# Substitutions in a minibinder against molybdenum cofactor cytidylyltransferase

The target is molybdenum cofactor cytidylyltransferase from Pseudomonadota, possibly one domain of it: MITPDQTALILLAAGRSRRFNDGDKLAEPFLDKPLAYHVVTALERIPFQARIAVVSATTLDFAALGYDVVENPDPALGQARSLGFGVARARELGCEAVLVALADMPRVTAAHVHRLMDAADGPATIVASSDGVQPMPPALFGKDMFPMLMQLEGDHGARDLIRRGHHVIAPPAELVDIDTQEDLRALRERYGLRTDGQPEQPPARVTRDEARRSD

The starting binder has 71 residues: MLYEDDDYFTAKYEVDGDTYFLVFYLDEDGKVERVIVINLNGPFKVEEFTPEEAEEFYEAAKNGNVRRFLR

Here is the predicted structure of the unmutated complex.
């Protein structure tokens, strides 16, 4: 049995924002806070043994949010290396499991994370989220998997592992990741705020004033 | 301390086209007490071995003779 107080949360926040014009997508505002703070807030009441953030280039201060901050000195080595650094820290702290979440998935819920932990079945467990088609983070790994996780390389190593684990389905809308400016725009349009902080509204039919400006 | 880097050894072996990842966990005296075998290419499966079997497996693995312990 694996419980939150035996589990380290590993928040992966070391990805490059190359598809975001090299800006820091994690710091982009969404609903009055940085994009990455949504998963932080969603999981803040789960009593994890530790909270670890693996960072590289982000401007966000995860230490101020109570996270143990671990740097990935070379994010070009891929997400698997970032995960390995986080797992090494969780092992140093004596955790029995890690719950791996991505900072760019703002719709993850505590209820779903509890279902992932409920599905765990021992120290060698692998449990991943699924949208019904493909497995993805958040994912839970028992401590017997730590040596393997610390030796993964490239962007796809953990992906192959979670494919072969147990899968827990969540609504696809809860598992969206924000990778491009288009993704962020779509998120804002669906859930409220635009880039300039003003709520999206249907256009009003304005008679005199609008016609005059147009001219 | 349990999280020191030499608390376990890992190895990879290719057998019959599959790659196996092995973790040999050590006790406080440096003896193998547990082994985990993971097939990286097939169905996910974790094998349990007694401490005596795990020690035998480790000694065989030093010589590349792992086949009889897989599956």
């Amino acid at each position: 049995m694996i419980t939150p107080d035996q589990t380290a949360l590993i928040l992966l926040a070391a990805g490059r924002s190359r598809r975001f014009n090299d800006g820091d997508k994690l710091a982009e505002p969404f609903l009055d806070k940085p994009l990455a703070y949504h998963v932080v807030t969603a999981l803040e009441r789960i009593p994890f043994q530790a909270r670890i953030a693996v960072v590289s280039a982000t401007t966000l201060d995860f230490a101020a949010l109570g996270y143990d901050v671990v740097e990935n000195p070379d994010p070009a080595l891929g997400q698997a290396r970032s995960l390995g650094f986080g797992v090494a820290r969780a092992r140093e702290l004596g955790c029995e499991a890690v719950l791996v979440a991505l900072a760019d998935m703002p719709r993850v819920t505590a209820a779903h994370v509890h279902r992932l932990m409920d599905a765990a079945d021992g120290p060698a467990t692998i449990v991943a989220s699924s949208d019904g088609v493909q497995p993805m983070p958040p994912a839970l790994f028992g401590k017997d998997m730590f040596p393997m996780l610390m030796q993964l390389e490239g962007d796809h190593g953990a992906r192959d592992l979670i494919r072969r684990g147990h899968h827990v389905i969540a609504p696809p809308a809860e598992l969206v990741d924000i990778d491009t400016q288009e993704d962020l725009r779509a998120l804002r349009e669906r859930y409220g705020l635009r880039t300039d902080g003003q709520p999206e509204q249907p256009p009003a039919r304005v008679t005199r004033d609008e016609a005059r400006r147009s001219d | 301390m349990l999280y020191e880097d030499d608390d376990y050894f890992t190895a990879k072996y290719e057998v019959d086209g599959d790659t196996y990842f092995l973790v040999f966990y050590l006790d406080e005296d440096g003896k193998v007490e547990r082994v985990i075998v993971i097939n990286l290419n097939g169905p996910f499966k974790v094998e349990e071995f007694t401490p005596e079997e795990a020690e035998e497996f480790y000694e065989a693995a030093k010589n590349g003779n792992v086949r009889r312990f897989l599956r």

The site is mostly helical. Target Met145, Pro147 and Met148 form a nonpolar patch, accompanied by polar Arg91, Asp144, Gln151, Asp160 and Arg164, with Ala124 in a loop and Ile126 in a strand. The binder meets it with four strands and their adjoining loops.

All structures and binding outcomes here are computed, not measured. Each variant is compared with its parent, the best design so far.

1. Binder Ile38, in strand 4, rests on target Met145 and Met148, and loop residue Phe44 on Ile126, Met145 and Arg164. Does changing isoleucine 38 to valine and phenylalanine 44 to tyrosine weaken or strengthen binding? It weakens predicted binding, so the parent stays. No reliable pose emerges. A smaller side chain or an added hydroxyl may disturb nonpolar packing, but their effects cannot be separated.

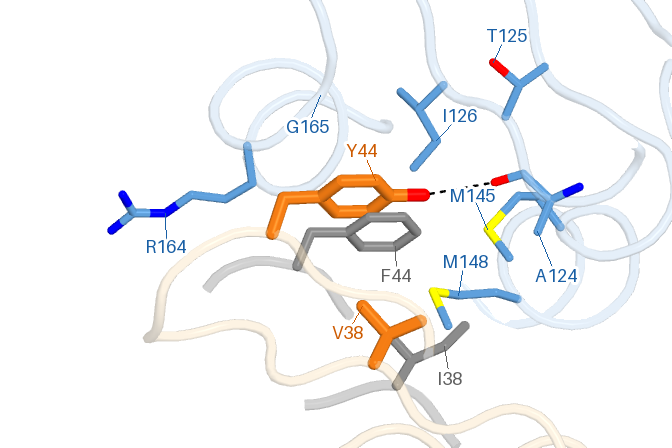
Isoleucine 38 to valine and phenylalanine 44 to tyrosine (old side chains gray, new orange), with target Ile126, Met145, Met148 and Arg164 in blue. Dashes in these pictures mark polar contacts in a single prediction; the discussion ignores those that don't recur across predictions.

2. Binder Asp7, in a loop, forms a salt bridge with target Arg91. Should aspartate 7 to lysine go forward into affinity maturation? No; it is predicted to undermine binding. The new contacts are uncertain, but reversing the charge probably turns attraction into repulsion.

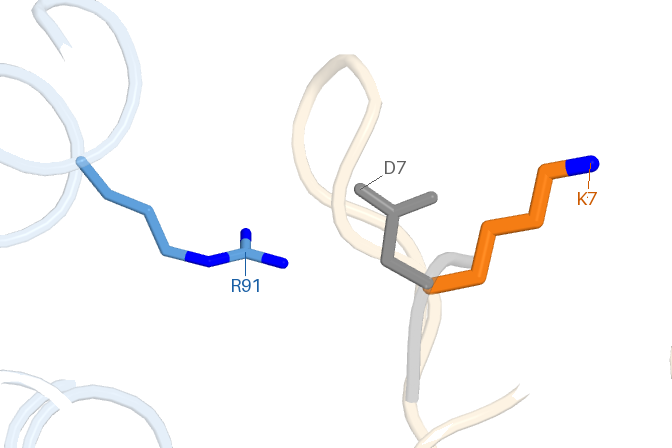
Aspartate 7 to lysine, with target Arg91.

3. Binder Tyr3, in strand 1, lies against target Arg91. Might tyrosine 3 to histidine make a weaker binder? Not weaker, just about equivalent in the prediction, and the parent is retained. His3 makes no consistent target contact, suggesting that the tyrosine's contact contributes little here.

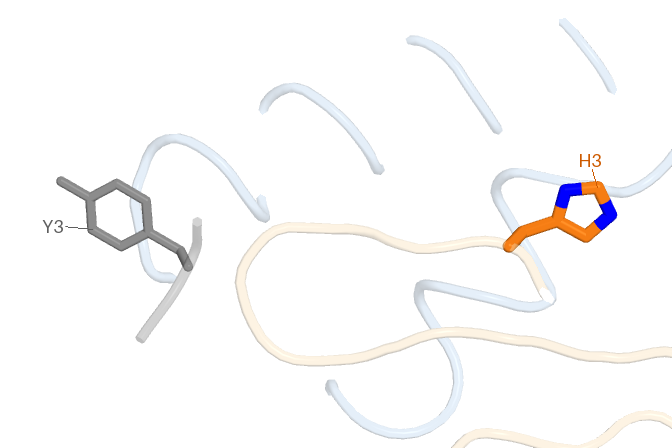
Tyrosine 3 to histidine, with the parent overlaid on the variant's pose and no target residue near enough to draw.

4. Binder Tyr8, in strand 2, sits against target Arg91 and Pro147. Is it correct that the tyrosine 8 to glutamine variant outperforms the parent? No; it is predicted to underperform and is dropped. Its placement is unresolved, but glutamine plausibly lacks the broad face that a ring offers to proline and arginine.

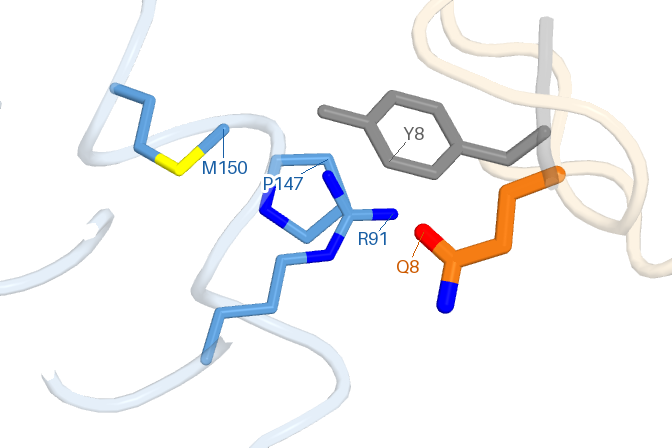
Tyrosine 8 to glutamine, with target Arg91, Pro147 and Met150.

5. The backbone of binder loop residue Gly42 hydrogen-bonds to target Arg164. Does glycine 42 to glutamate leave binding unchanged? No, predicted binding goes down, and the parent stays. Glutamate might be expected to suit a nearby arginine, and without a dependable pose the loss is unexplained.

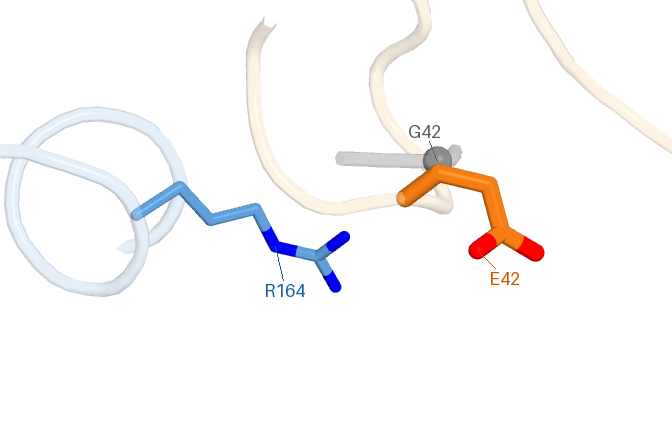
Glycine 42 to glutamate, with target Arg164.

6. In binder strand 3, Val23 touches target Pro147, and Tyr25 hydrogen-bonds to the backbone of target Asp144. Following valine 23 to alanine and tyrosine 25 to histidine, how does the binder compare with the parent? It is predicted to bind better and becomes the parent. Ala23 meets target Met148, while His25 keeps the hydrogen bond and nestles against Asp144 and Pro147. Other contacts shift too: binder Thr10 gains target Pro147 but loses its hydrogen bond to Gln151. Smaller side chains may let the sheet settle closer, though neither substitution can be credited alone.

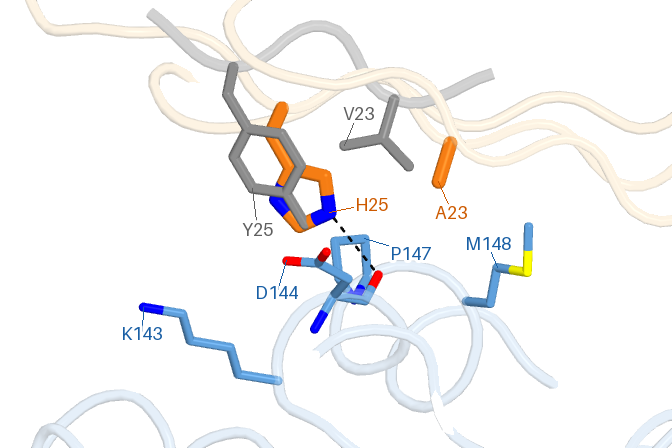
Valine 23 to alanine and tyrosine 25 to histidine, with target Asp144, Pro147 and Met148.

7. Binder Thr10, in strand 2, touches target Pro147 and Gln151, while His25 holds its contacts with Asp144 and Pro147. Does changing threonine 10 to tyrosine and histidine 25 to phenylalanine weaken or strengthen binding? It greatly weakens predicted binding, and both are discarded. No clear pose results. Phenylalanine cannot make histidine's hydrogen bond, and tyrosine may crowd the interface; either could be responsible.

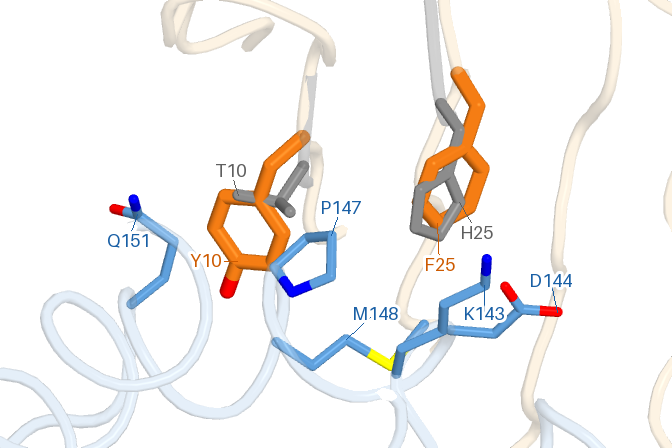
Threonine 10 to tyrosine and histidine 25 to phenylalanine, with target Asp144, Pro147 and Gln151.

8. In this parent, binder Phe44 leans on target Arg164. Should phenylalanine 44 to leucine be carried forward? No; it is expected to undermine binding severely. The complex is poorly defined, but leucine is also nonpolar, so the ring's size or flatness probably matters.

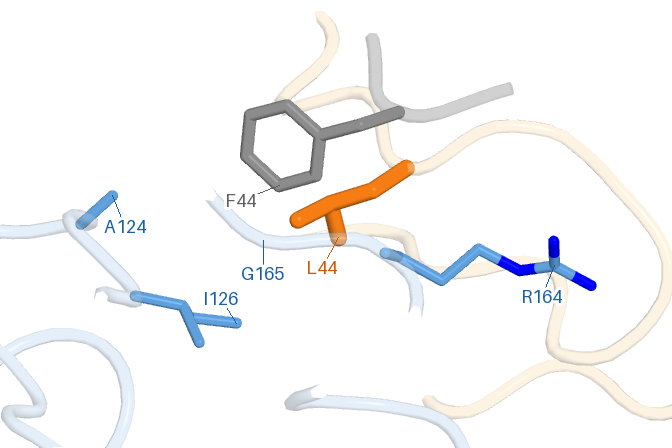
Phenylalanine 44 to leucine, with target Ala124, Ile126 and Arg164.

9. Binder Thr19, in strand 3, has no lasting target contact, while the Gly42 backbone bonds to target Arg164. Might threonine 19 to arginine with glycine 42 to lysine make a weaker binder? Not weaker; it is predicted to be stronger, in fact, and becomes the parent. Arg19 forms a salt bridge with target Asp160, whereas Lys42 only grazes Arg164. Binder Lys12 gains a hydrogen bond to the target's Gln151 backbone, and Phe44 regains Ile126. The salt bridge is a plausible contributor, but neither substitution is tested alone.

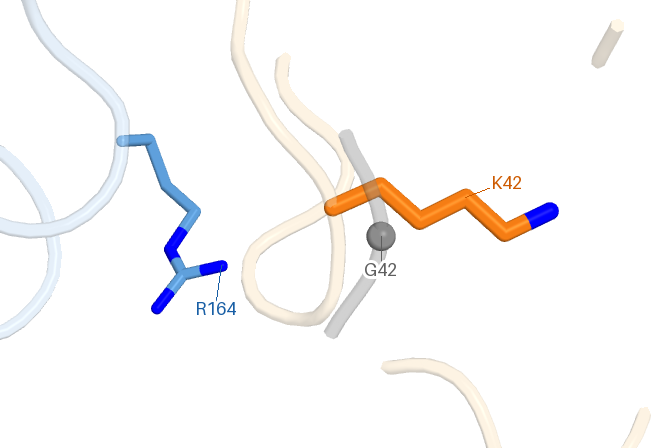
Glycine 42 to lysine, with target Arg164.

10. Binder loop residue Pro43 just brushes target Arg164. Its neighbor Phe44 contacts Ala124, Ile126 and Arg164, sharing a backbone hydrogen bond with the last. Is it correct that proline 43 to aspartate with phenylalanine 44 to tyrosine outperforms the parent? No; the pair is predicted to underperform and is set aside. Asp43 nevertheless forms a salt bridge with Arg164, and Tyr44 hydrogen-bonds to the Ala124 backbone, while binder Lys12 loses its bond to Gln151. The new polar contacts may not repay the cost of shedding water or losing proline's rigidity.

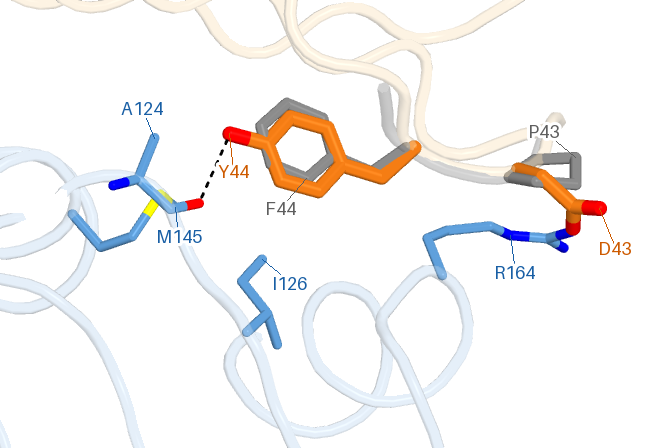
Proline 43 to aspartate and phenylalanine 44 to tyrosine, with target Ala124, Ile126 and Arg164.

11. Binder Ile36, in strand 4, presses against target Asp144 and Met148. Does isoleucine 36 to valine leave binding unchanged? No, predicted binding falls sharply, so isoleucine stays. With no trustworthy pose the reason is tentative, but valine, one carbon smaller, may leave a gap.

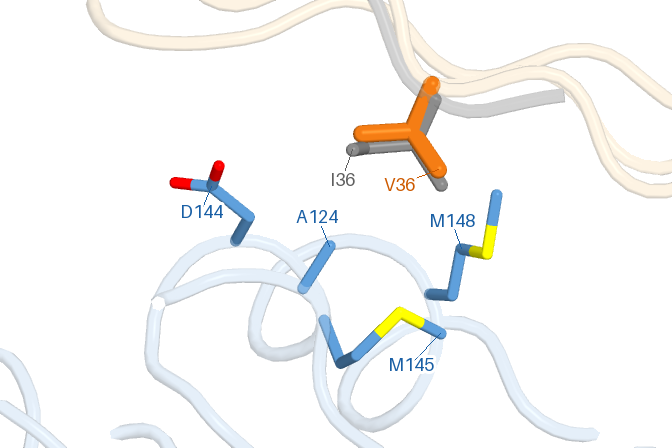
Isoleucine 36 to valine, with target Asp144, Met145 and Met148.

12. Binder Ile36 still meets target Asp144 and Met148, and loop residue Asn41 scarcely reaches Arg164. Following isoleucine 36 to asparagine and asparagine 41 to tryptophan, how does the binder compare with the parent? It is predicted to bind far worse and is rejected. Its contacts cannot be assigned. A polar amide probably suits the methionine poorly, though the bulky tryptophan may also contribute.

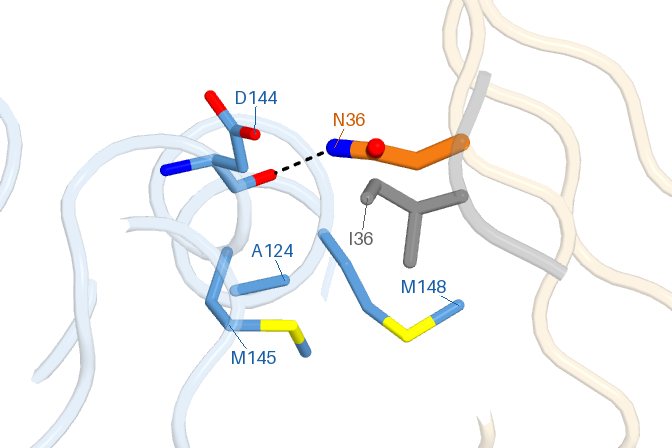
Isoleucine 36 to asparagine, with target Asp144, Met145 and Met148.

13. Binder Tyr8 now contacts target Arg91, Pro147 and Met150 and hydrogen-bonds to Gln151, while Ala23 touches Met148. Does changing tyrosine 8 to glutamate and alanine 23 to methionine weaken or strengthen binding? It weakens predicted binding drastically, and the parent stands. The pose is uncertain. Losing the ring probably hurts, as with glutamine earlier, and methionine may overfill alanine's space.

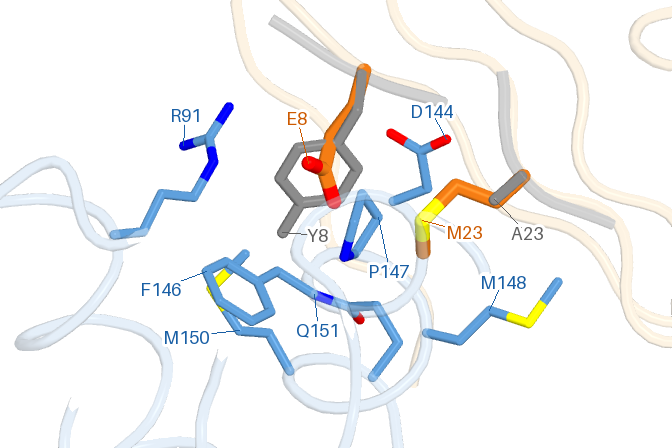
Tyrosine 8 to glutamate and alanine 23 to methionine, overlaid on the parent's pose, with target Arg91, Pro147, Met148, Met150 and Gln151.

14. Binder Met1, in strand 1, makes only glancing contact with target Glu153. Should methionine 1 to isoleucine go into affinity maturation? No; it is predicted to undermine binding badly. No convincing pose is found, and so slight a contact does not explain so large a loss.

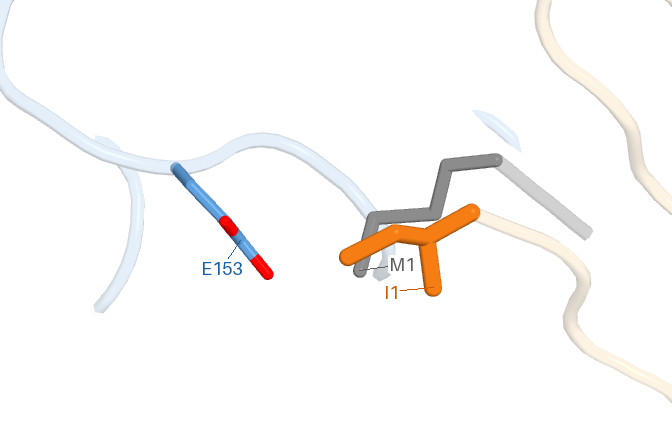
Methionine 1 to isoleucine, with target Glu153.

15. Binder Val46, in a loop, now only skims target Ala124. Might valine 46 to proline make a weaker binder? No; predicted binding is stronger, and the substitution is kept. Pro46 sits more fully against Ala124, perhaps because its ring holds the loop in a suitable shape.

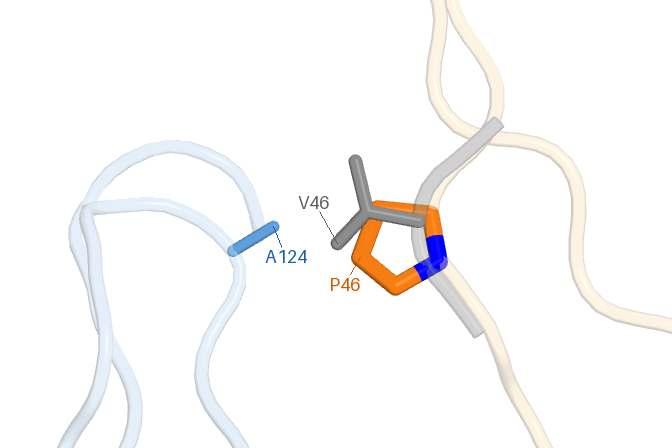
Valine 46 to proline, with target Ala124.

The best design is variant 15, which carries Arg19, Ala23, His25, Lys42 and Pro46. It is predicted to bind far better than the starting binder, and its interface is modelled with confidence.

Its sequence is: MLYEDDDYFTAKYEVDGDRYFLAFHLDEDGKVERVIVINLNKPFKPEEFTPEEAEEFYEAAKNGNVRRFLR

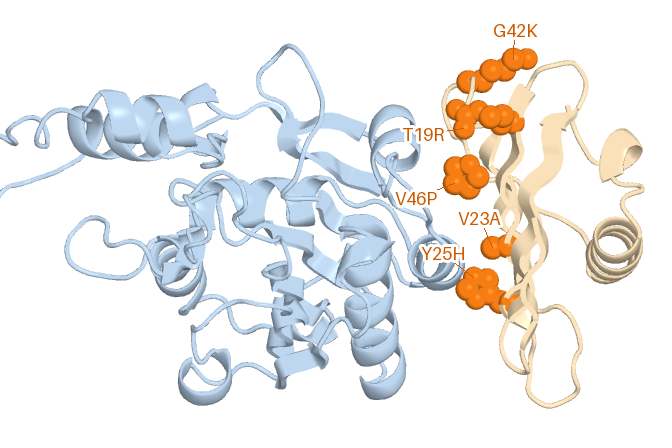
The final complex, with the target pale blue, the binder pale orange and side chains that differ from the start as orange spheres.

Over the target's nonpolar patch, the predictions favor closely fitted side chains. Binder Phe21, Ile36 and Ile38 cover target Met148, and even valine is a poor replacement at 36. Small Ala23 and hydrogen-bonding His25 are favored as a pair. Aromatic rings are preferred at binder position 8, against target Arg91 and Pro147, and at 44, against Ile126 and Arg164, while proline at 46 suits Ala124. Complementary charges complete the modelled interface: binder Asp7 with target Arg91, binder Arg34 with Asp144, and binder Arg19, introduced alongside Lys42, with Asp160.

The predictions disfavor a positive charge at binder position 7, glutamate at 42, isoleucine at 1 and removal of the ring at 8 or 44. They also go against Tyr10 paired with Phe25 and against both variants containing Tyr44, one of which shows that extra polar contacts need not improve predicted binding.